Q: How can a minibinder hold a site that combines an exposed strand edge, whose backbone needs hydrogen-bond partners, with greasy and charged side chains on the neighbouring helices? The target is a universal stress protein.

Target sequence: MHIELKRICCPIDFSDAATHSLRYGLTLAQQFGAQLHLLHVVQDIMPTVAEPGMAILPSDELIRNLEAGAKEGLEKAIPEDWEHSVDLLHVVRQGLPFHEICRYAKQEEVDLIILGTHGRSGLAHFLMGSVAERVVRAAPCPVLTVRNPEHEFILPD

Starting binder, 89 residues: MAKLKLKNKPKKGYSPLPGSGMVQFRDDEGVELFLIKNPEQDPEEYKKEMFELAEEIIKRLFKNDKDYVLEFLFNEKEPRELFEKKKKK

Predicted starting complex, target first:
Amino acid sequence: MHIELKRICCPIDFSDAATHSLRYGLTLAQQFGAQLHLLHVVQDIMPTVAEPGMAILPSDELIRNLEAGAKEGLEKAIPEDWEHSVDLLHVVRQGLPFHEICRYAKQEEVDLIILGTHGRSGLAHFLMGSVAERVVRAAPCPVLTVRNPEHEFILPD
Amino acid sequence: MAKLKLKNKPKKGYSPLPGSGMVQFRDDEGVELFLIKNPEQDPEEYKKEMFELAEEIIKRLFKNDKDYVLEFLFNEKEPRELFEKKKKK
Repeated sequence: MHIELKRICCPIDFSDAATHSLRYGLTLAQQFGAQLHLLHVVQDIMPTVAEPGMAILPSDELIRNLEAGAKEGLEKAIPEDWEHSVDLLHVVRQGLPFHEICRYAKQEEVDLIILGTHGRSGLAHFLMGSVAERVVRAAPCPVLTVRNPEHEFILPD
Repeated sequence: MAKLKLKNKPKKGYSPLPGSGMVQFRDDEGVELFLIKNPEQDPEEYKKEMFELAEEIIKRLFKNDKDYVLEFLFNEKEPRELFEKKKKK
């Protein structure tokens, strides 16, 4: 009753596990009157080959295009049939996921980070193995991890 | 209807990183939530704060519609068990 959460962060890697944890984030943000930060970290950008036999390092323009695409993904991360009145912030960062998540949480004074326990195929292992553990170890605030058994979780009203 | 159960020792399965404790929520449908934070202060205050936060989160998520168990767990394999000497009693 004396607990106040103003800012909740949900790192999103566009997996089913991230969508599952996002329902918890929306519910808590609405119940606490908190702002919900949807954060995606664009991992290292691979060089592209503009001409045969020549690699081109990522340009600022390419990075901006990847960030724009990620931001569009965040805008669609919440299904339209999920009704809510939550103040949402869509945030894209670039770098090592665990580092940027913890840095963001510190910089923005996030009160709670919410992580899903399963990511996408290969990213799921990375997120649940090294990323989730590293976030928990380094986070400047509490971390709520959400583990769903094989069946989809339905939040009560 | 909410039931609170405090435990001093880690259980099998997922456990927090070394040097940290966690509050685990578990219901009969297999839903598991873990609230984890690195300890920064007195172990009893840390445990109290974590339980209060966990209880508020659960109330907001489920609004007392479920029977559940809250447990405080800690990892015994690290050089610092935050609560082993101050959990009394």

A: The binder's second strand pairs with that edge at target V143, T145 and R147. Its first helix lies against target I3, Y24 and L28, while loops reach target V136 and R137. Every structure and change in binding here is computed, not measured.

Q: With that design as the reference, what does I36Y/R60K do?

A: It is predicted to be beneficial and becomes the reference. On the binder's second strand, Y36 keeps the backbone hydrogen bond to target V143 and the contact with V136, and also reaches T145. In the helix, K60 still rests against target Q31 and F32 but lacks arginine's hydrogen bond to the Q31 backbone. The binder shifts, bringing its K12 to target R120 and its Y14 to target T117 and A132. The larger ring may cover the surface better, but neither mutation is tested alone.

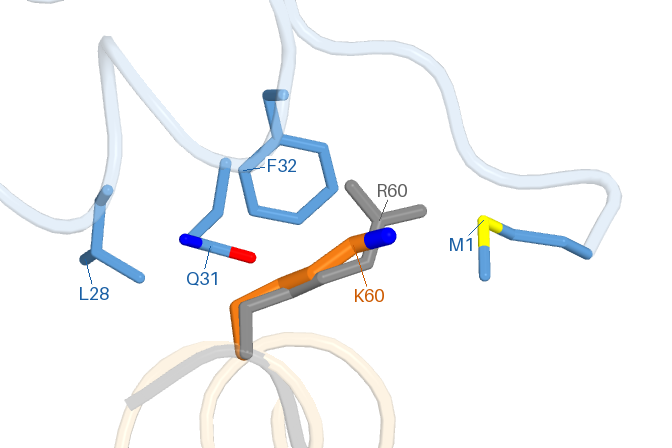
Binder R60K beside target M1, L28, Q31 and F32, with the old side chain gray, the new one orange and target residues blue. Each close-up shows one of several predicted models, with close polar atoms joined by dashes; only those that persist from model to model count as bonds in the text.

Q: What about L17I/F34N?

A: The prediction is neutral, so the reference stays. Binder loop residue 17 adds target V136 to its R137 contact. N34 keeps phenylalanine's bond to target T145, which uses only backbone atoms. Binder P16 gains contacts while K12 and Y14 lose theirs, perhaps an even trade.

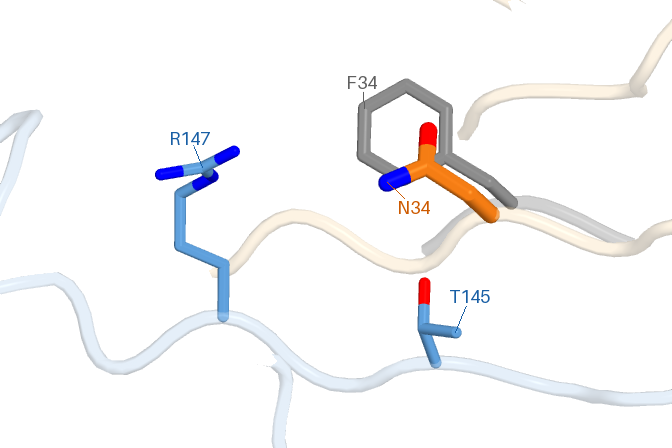
Binder F34N with target T145 and R147.

Q: And a lysine in the strand, Y36K?

A: This mutant comes out behind in the prediction. K36 only grazes target V136, losing the T145 contact and the backbone bond to V143. The binder moves, and its K12 and Y14 contacts go too. A flexible, charged side chain seems a poor substitute for a ring on this largely nonpolar patch.

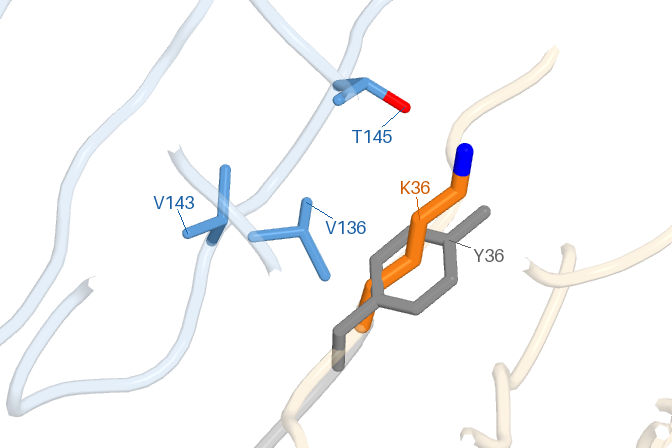
Binder Y36K with target V136, V143 and T145.

Q: How does L61Y fare in the first helix?

A: It is predicted to be deleterious. Tyrosine meets the same target residues as leucine, Y24, T27 and L28, but the binder repositions and gives up its K12 and Y14 contacts. The ring may be too bulky to sit where leucine does.

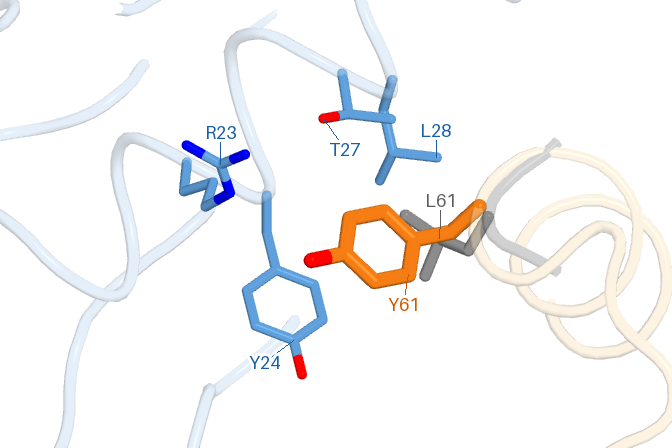
Binder L61Y with target R23, Y24, T27 and L28.

Q: What happens with G30I/L35Y?

A: The pair falls behind the reference in the prediction. Both lie in the binder's second strand. G30 hardly reaches target P149, whereas I30 makes a backbone bond to target R147. Residue 35 leaves target L144 for C141 and P142. Binder V31 takes over L144, binder E32 bonds to target T145, and the K12 and Y14 contacts disappear. This suggests that the strand slides into a less favorable register, though either mutation could be responsible.

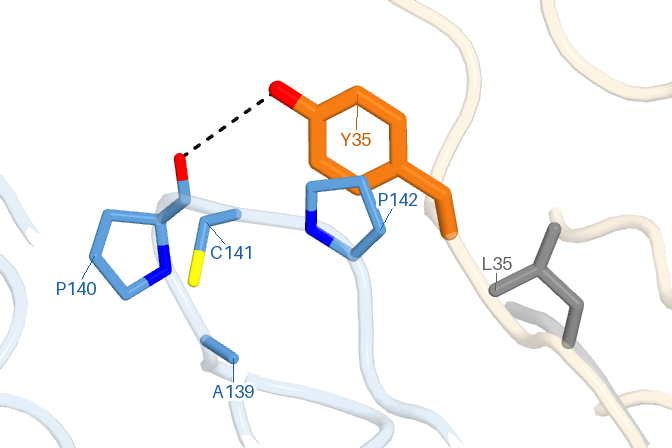
Binder L35Y with target A139, P140, C141 and P142, the old binder overlaid on the new pose.

Q: What is the outcome for F25A/E40Q?

A: Deleterious, according to the prediction. F25, on the binder's first strand, leans on target L144, and alanine makes no lasting contact. Loop residue 40 loses a faint touch on target P140. Binder V31 and F34 pick up target P149 and R147, respectively, while K12 loses R120. Lost hydrophobic cover on L144 is a plausible cause, though not an isolated one.

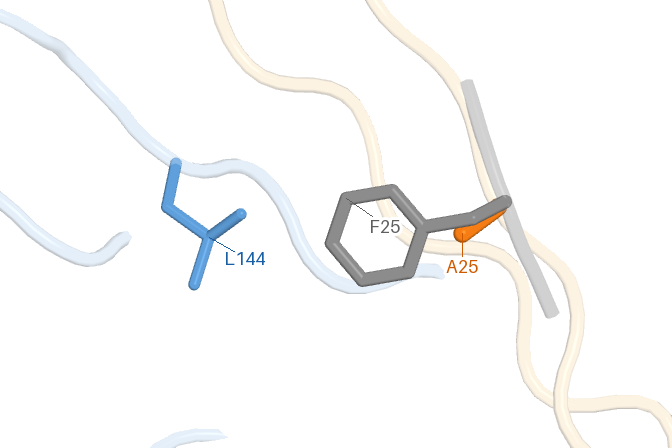
Binder F25A with target L144.

Q: And N38R, just past the second strand?

A: It comes out ahead in the prediction and is carried forward. Asparagine hydrogen-bonds to the target backbone at R137, whereas arginine bonds at A139. Its length and hydrogen-bond donors may suit the carbonyls exposed where the target helix ends. Binder P16 now bonds to target R137, and Y36 reaches target M128. The K12 and Y14 contacts vanish here too, so their loss alone is unlikely to explain the earlier setbacks.

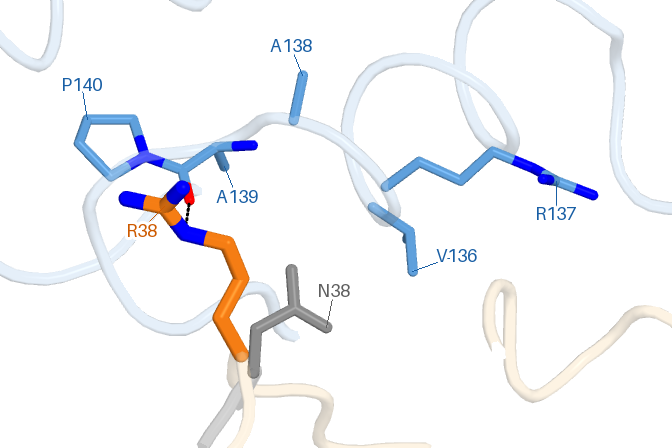
Binder N38R with target V136, R137, A138, A139 and P140.

Q: How does L17I/F34N do on this reference?

A: Again it is predicted to be neutral. Binder residue 17 exchanges a glancing contact with target R137 for packing against V136, and N34 preserves the backbone bond to target T145. Binder R38 loses its bond to A139, possibly cancelling any gain.

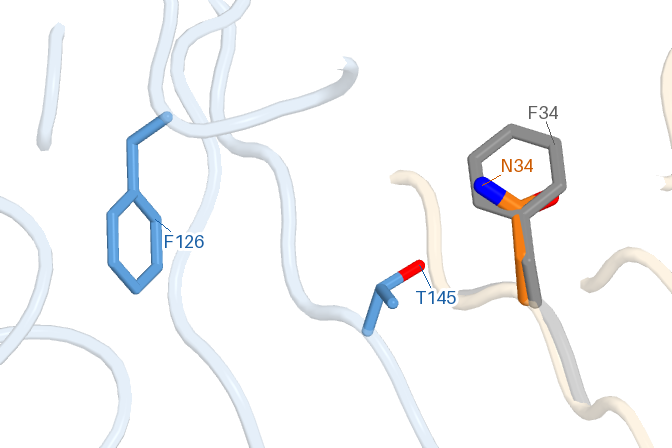
Binder F34N with target F126 and T145.

Q: And L17I/E52K?

A: The prediction puts it level with the reference. I17 settles against target V136 and R137. In the binder helix, K52 lies against target M1, where glutamate only skims M1 and I3. The R38 bond is again lost, and the added packing brings no evident benefit.

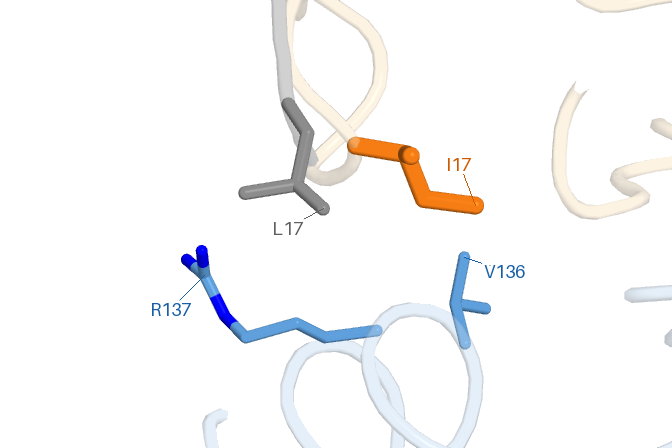
Binder L17I with target V136 and R137.

Q: What does S20V/F34N give?

A: A predicted benefit, making it the new reference. Binder S20 has no stable contact, while V20 brushes target V136 and R137. N34 retains the T145 backbone bond. The binder shifts, its L17 gains target E133, and its P18 replaces P16 in bonding to target R137. Since earlier mutants containing F34N are neutral, valine may be reseating the loop, but no mutant separates the two mutations.

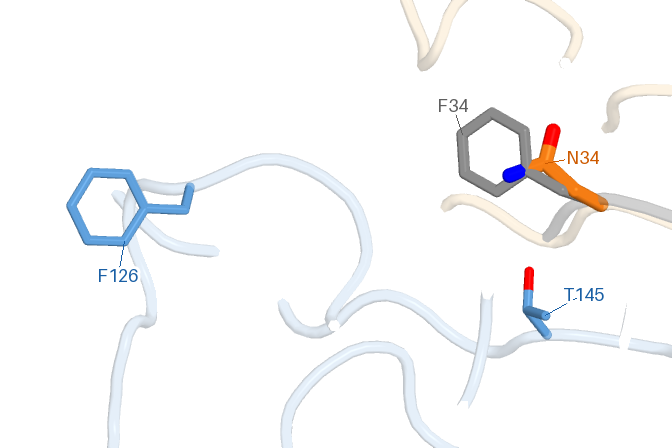
Binder F34N alongside target F126 and T145.

Q: What does L17I do by itself?

A: It makes no appreciable difference in the prediction, and leucine stays. Isoleucine keeps target E133, V136 and R137 and adds M128, while binder V20 sits closer to V136. Touching more residues need not mean stronger predicted binding.

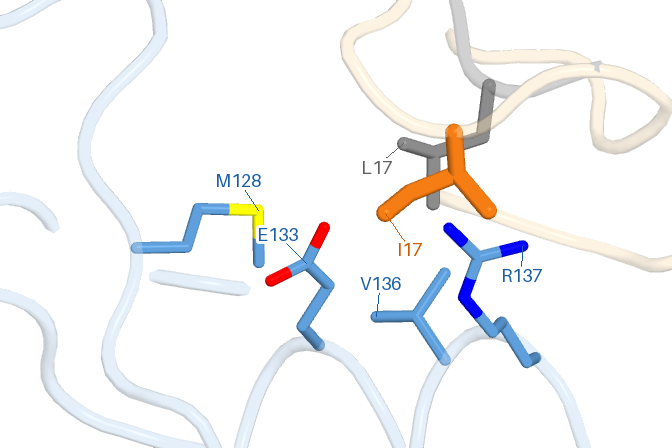
Binder L17I with target M128, E133, V136 and R137.

Q: How about P16V/Y46L?

A: This mutant is predicted to be neutral. Neither the loop position nor the helix position holds the target, before or after. Binder N34 gains a hydrogen bond to target T145, while P18 loses its bond to target R137.

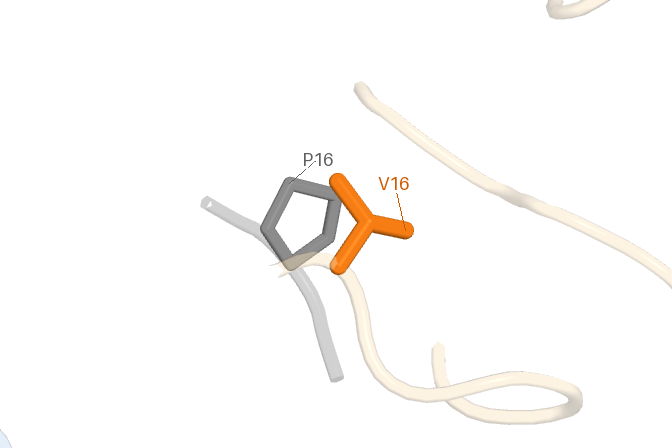
Binder P16V, with no target residue near enough to draw.

Q: And L6K?

A: It comes out even in the prediction. This binder loop residue has no persistent target contact as leucine or lysine, which probably explains why the charge is tolerated.

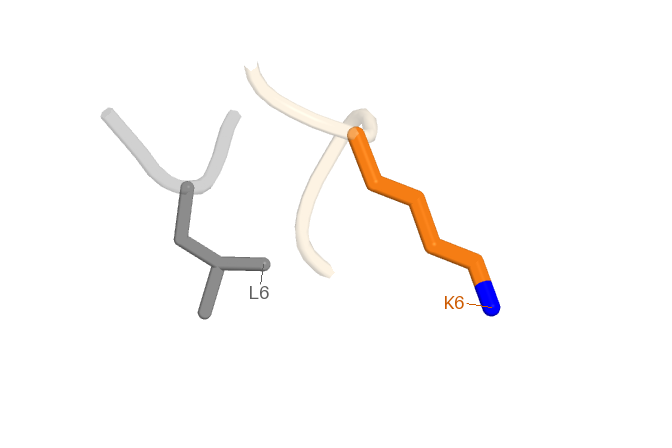
Binder L6K, the old binder overlaid on the new pose, with no target residue near enough to draw.

Q: What about A2K?

A: Predicted binding is essentially unchanged, and so the reference stands. Near the binder's amino terminus, neither side chain engages the target.

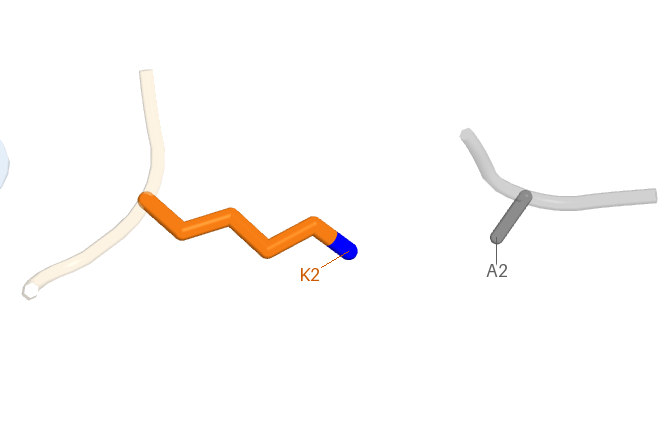
Binder A2K, the old binder overlaid on the new pose, with no target residue in drawing range.

Q: How does L61W compare?

A: It is predicted to be strongly deleterious. Tryptophan still touches target Y24, T27 and L28, and binder V31 even gains Y24, so the contacts alone do not explain the drop. Together with L61Y, it suggests that this spot accommodates leucine better than a large, rigid ring.

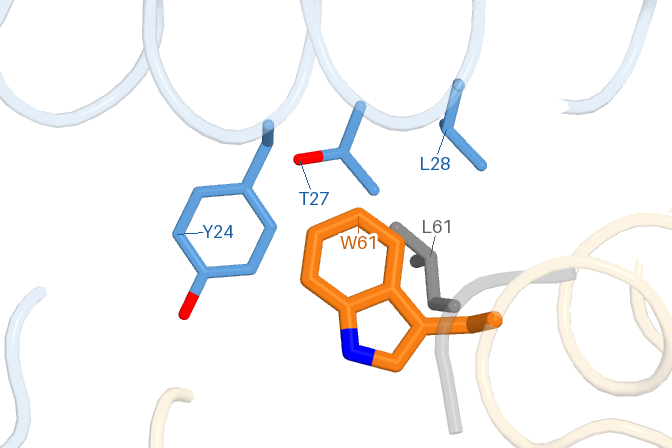
Binder L61W with target Y24, T27 and L28.

Q: Which design is best overall?

A: The one carrying S20V/F34N/I36Y/N38R/R60K. It comes out far ahead of the start in the prediction, with a confidently modelled interface.

Its sequence: MAKLKLKNKPKKGYSPLPGVGMVQFRDDEGVELNLYKRPEQDPEEYKKEMFELAEEIIKKLFKNDKDYVLEFLFNEKEPRELFEKKKKK

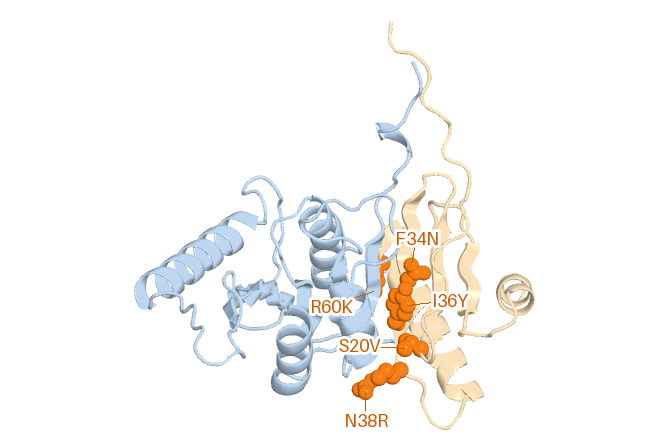
The final complex, with the target pale blue, the binder pale orange and side chains that differ from the start as orange spheres.

Q: What does this target want from a binder?

A: The predictions favor a strand held in register, with binder residues 32, 34 and 36 pairing with target R147, T145 and V143. E32 adds a salt bridge to R147, position 34 accepts phenylalanine or asparagine, and position 36 prefers tyrosine to lysine. They also favor keeping binder F25 and L35, whose replacements lose target L144, although that evidence comes from paired mutations.

Around the strand, they favor arginine at binder position 38 to reach the target backbone, leucine or isoleucine at 17 against target V136 and R137, and possibly valine at 20. The binder helix supplies aliphatic L53, I57 and L61 for the nonpolar surface around target I3, Y24 and L28. Mutations away from the interface offer little predicted gain, and the changes to avoid are those that disturb the strand pairing or put a large aromatic at 61.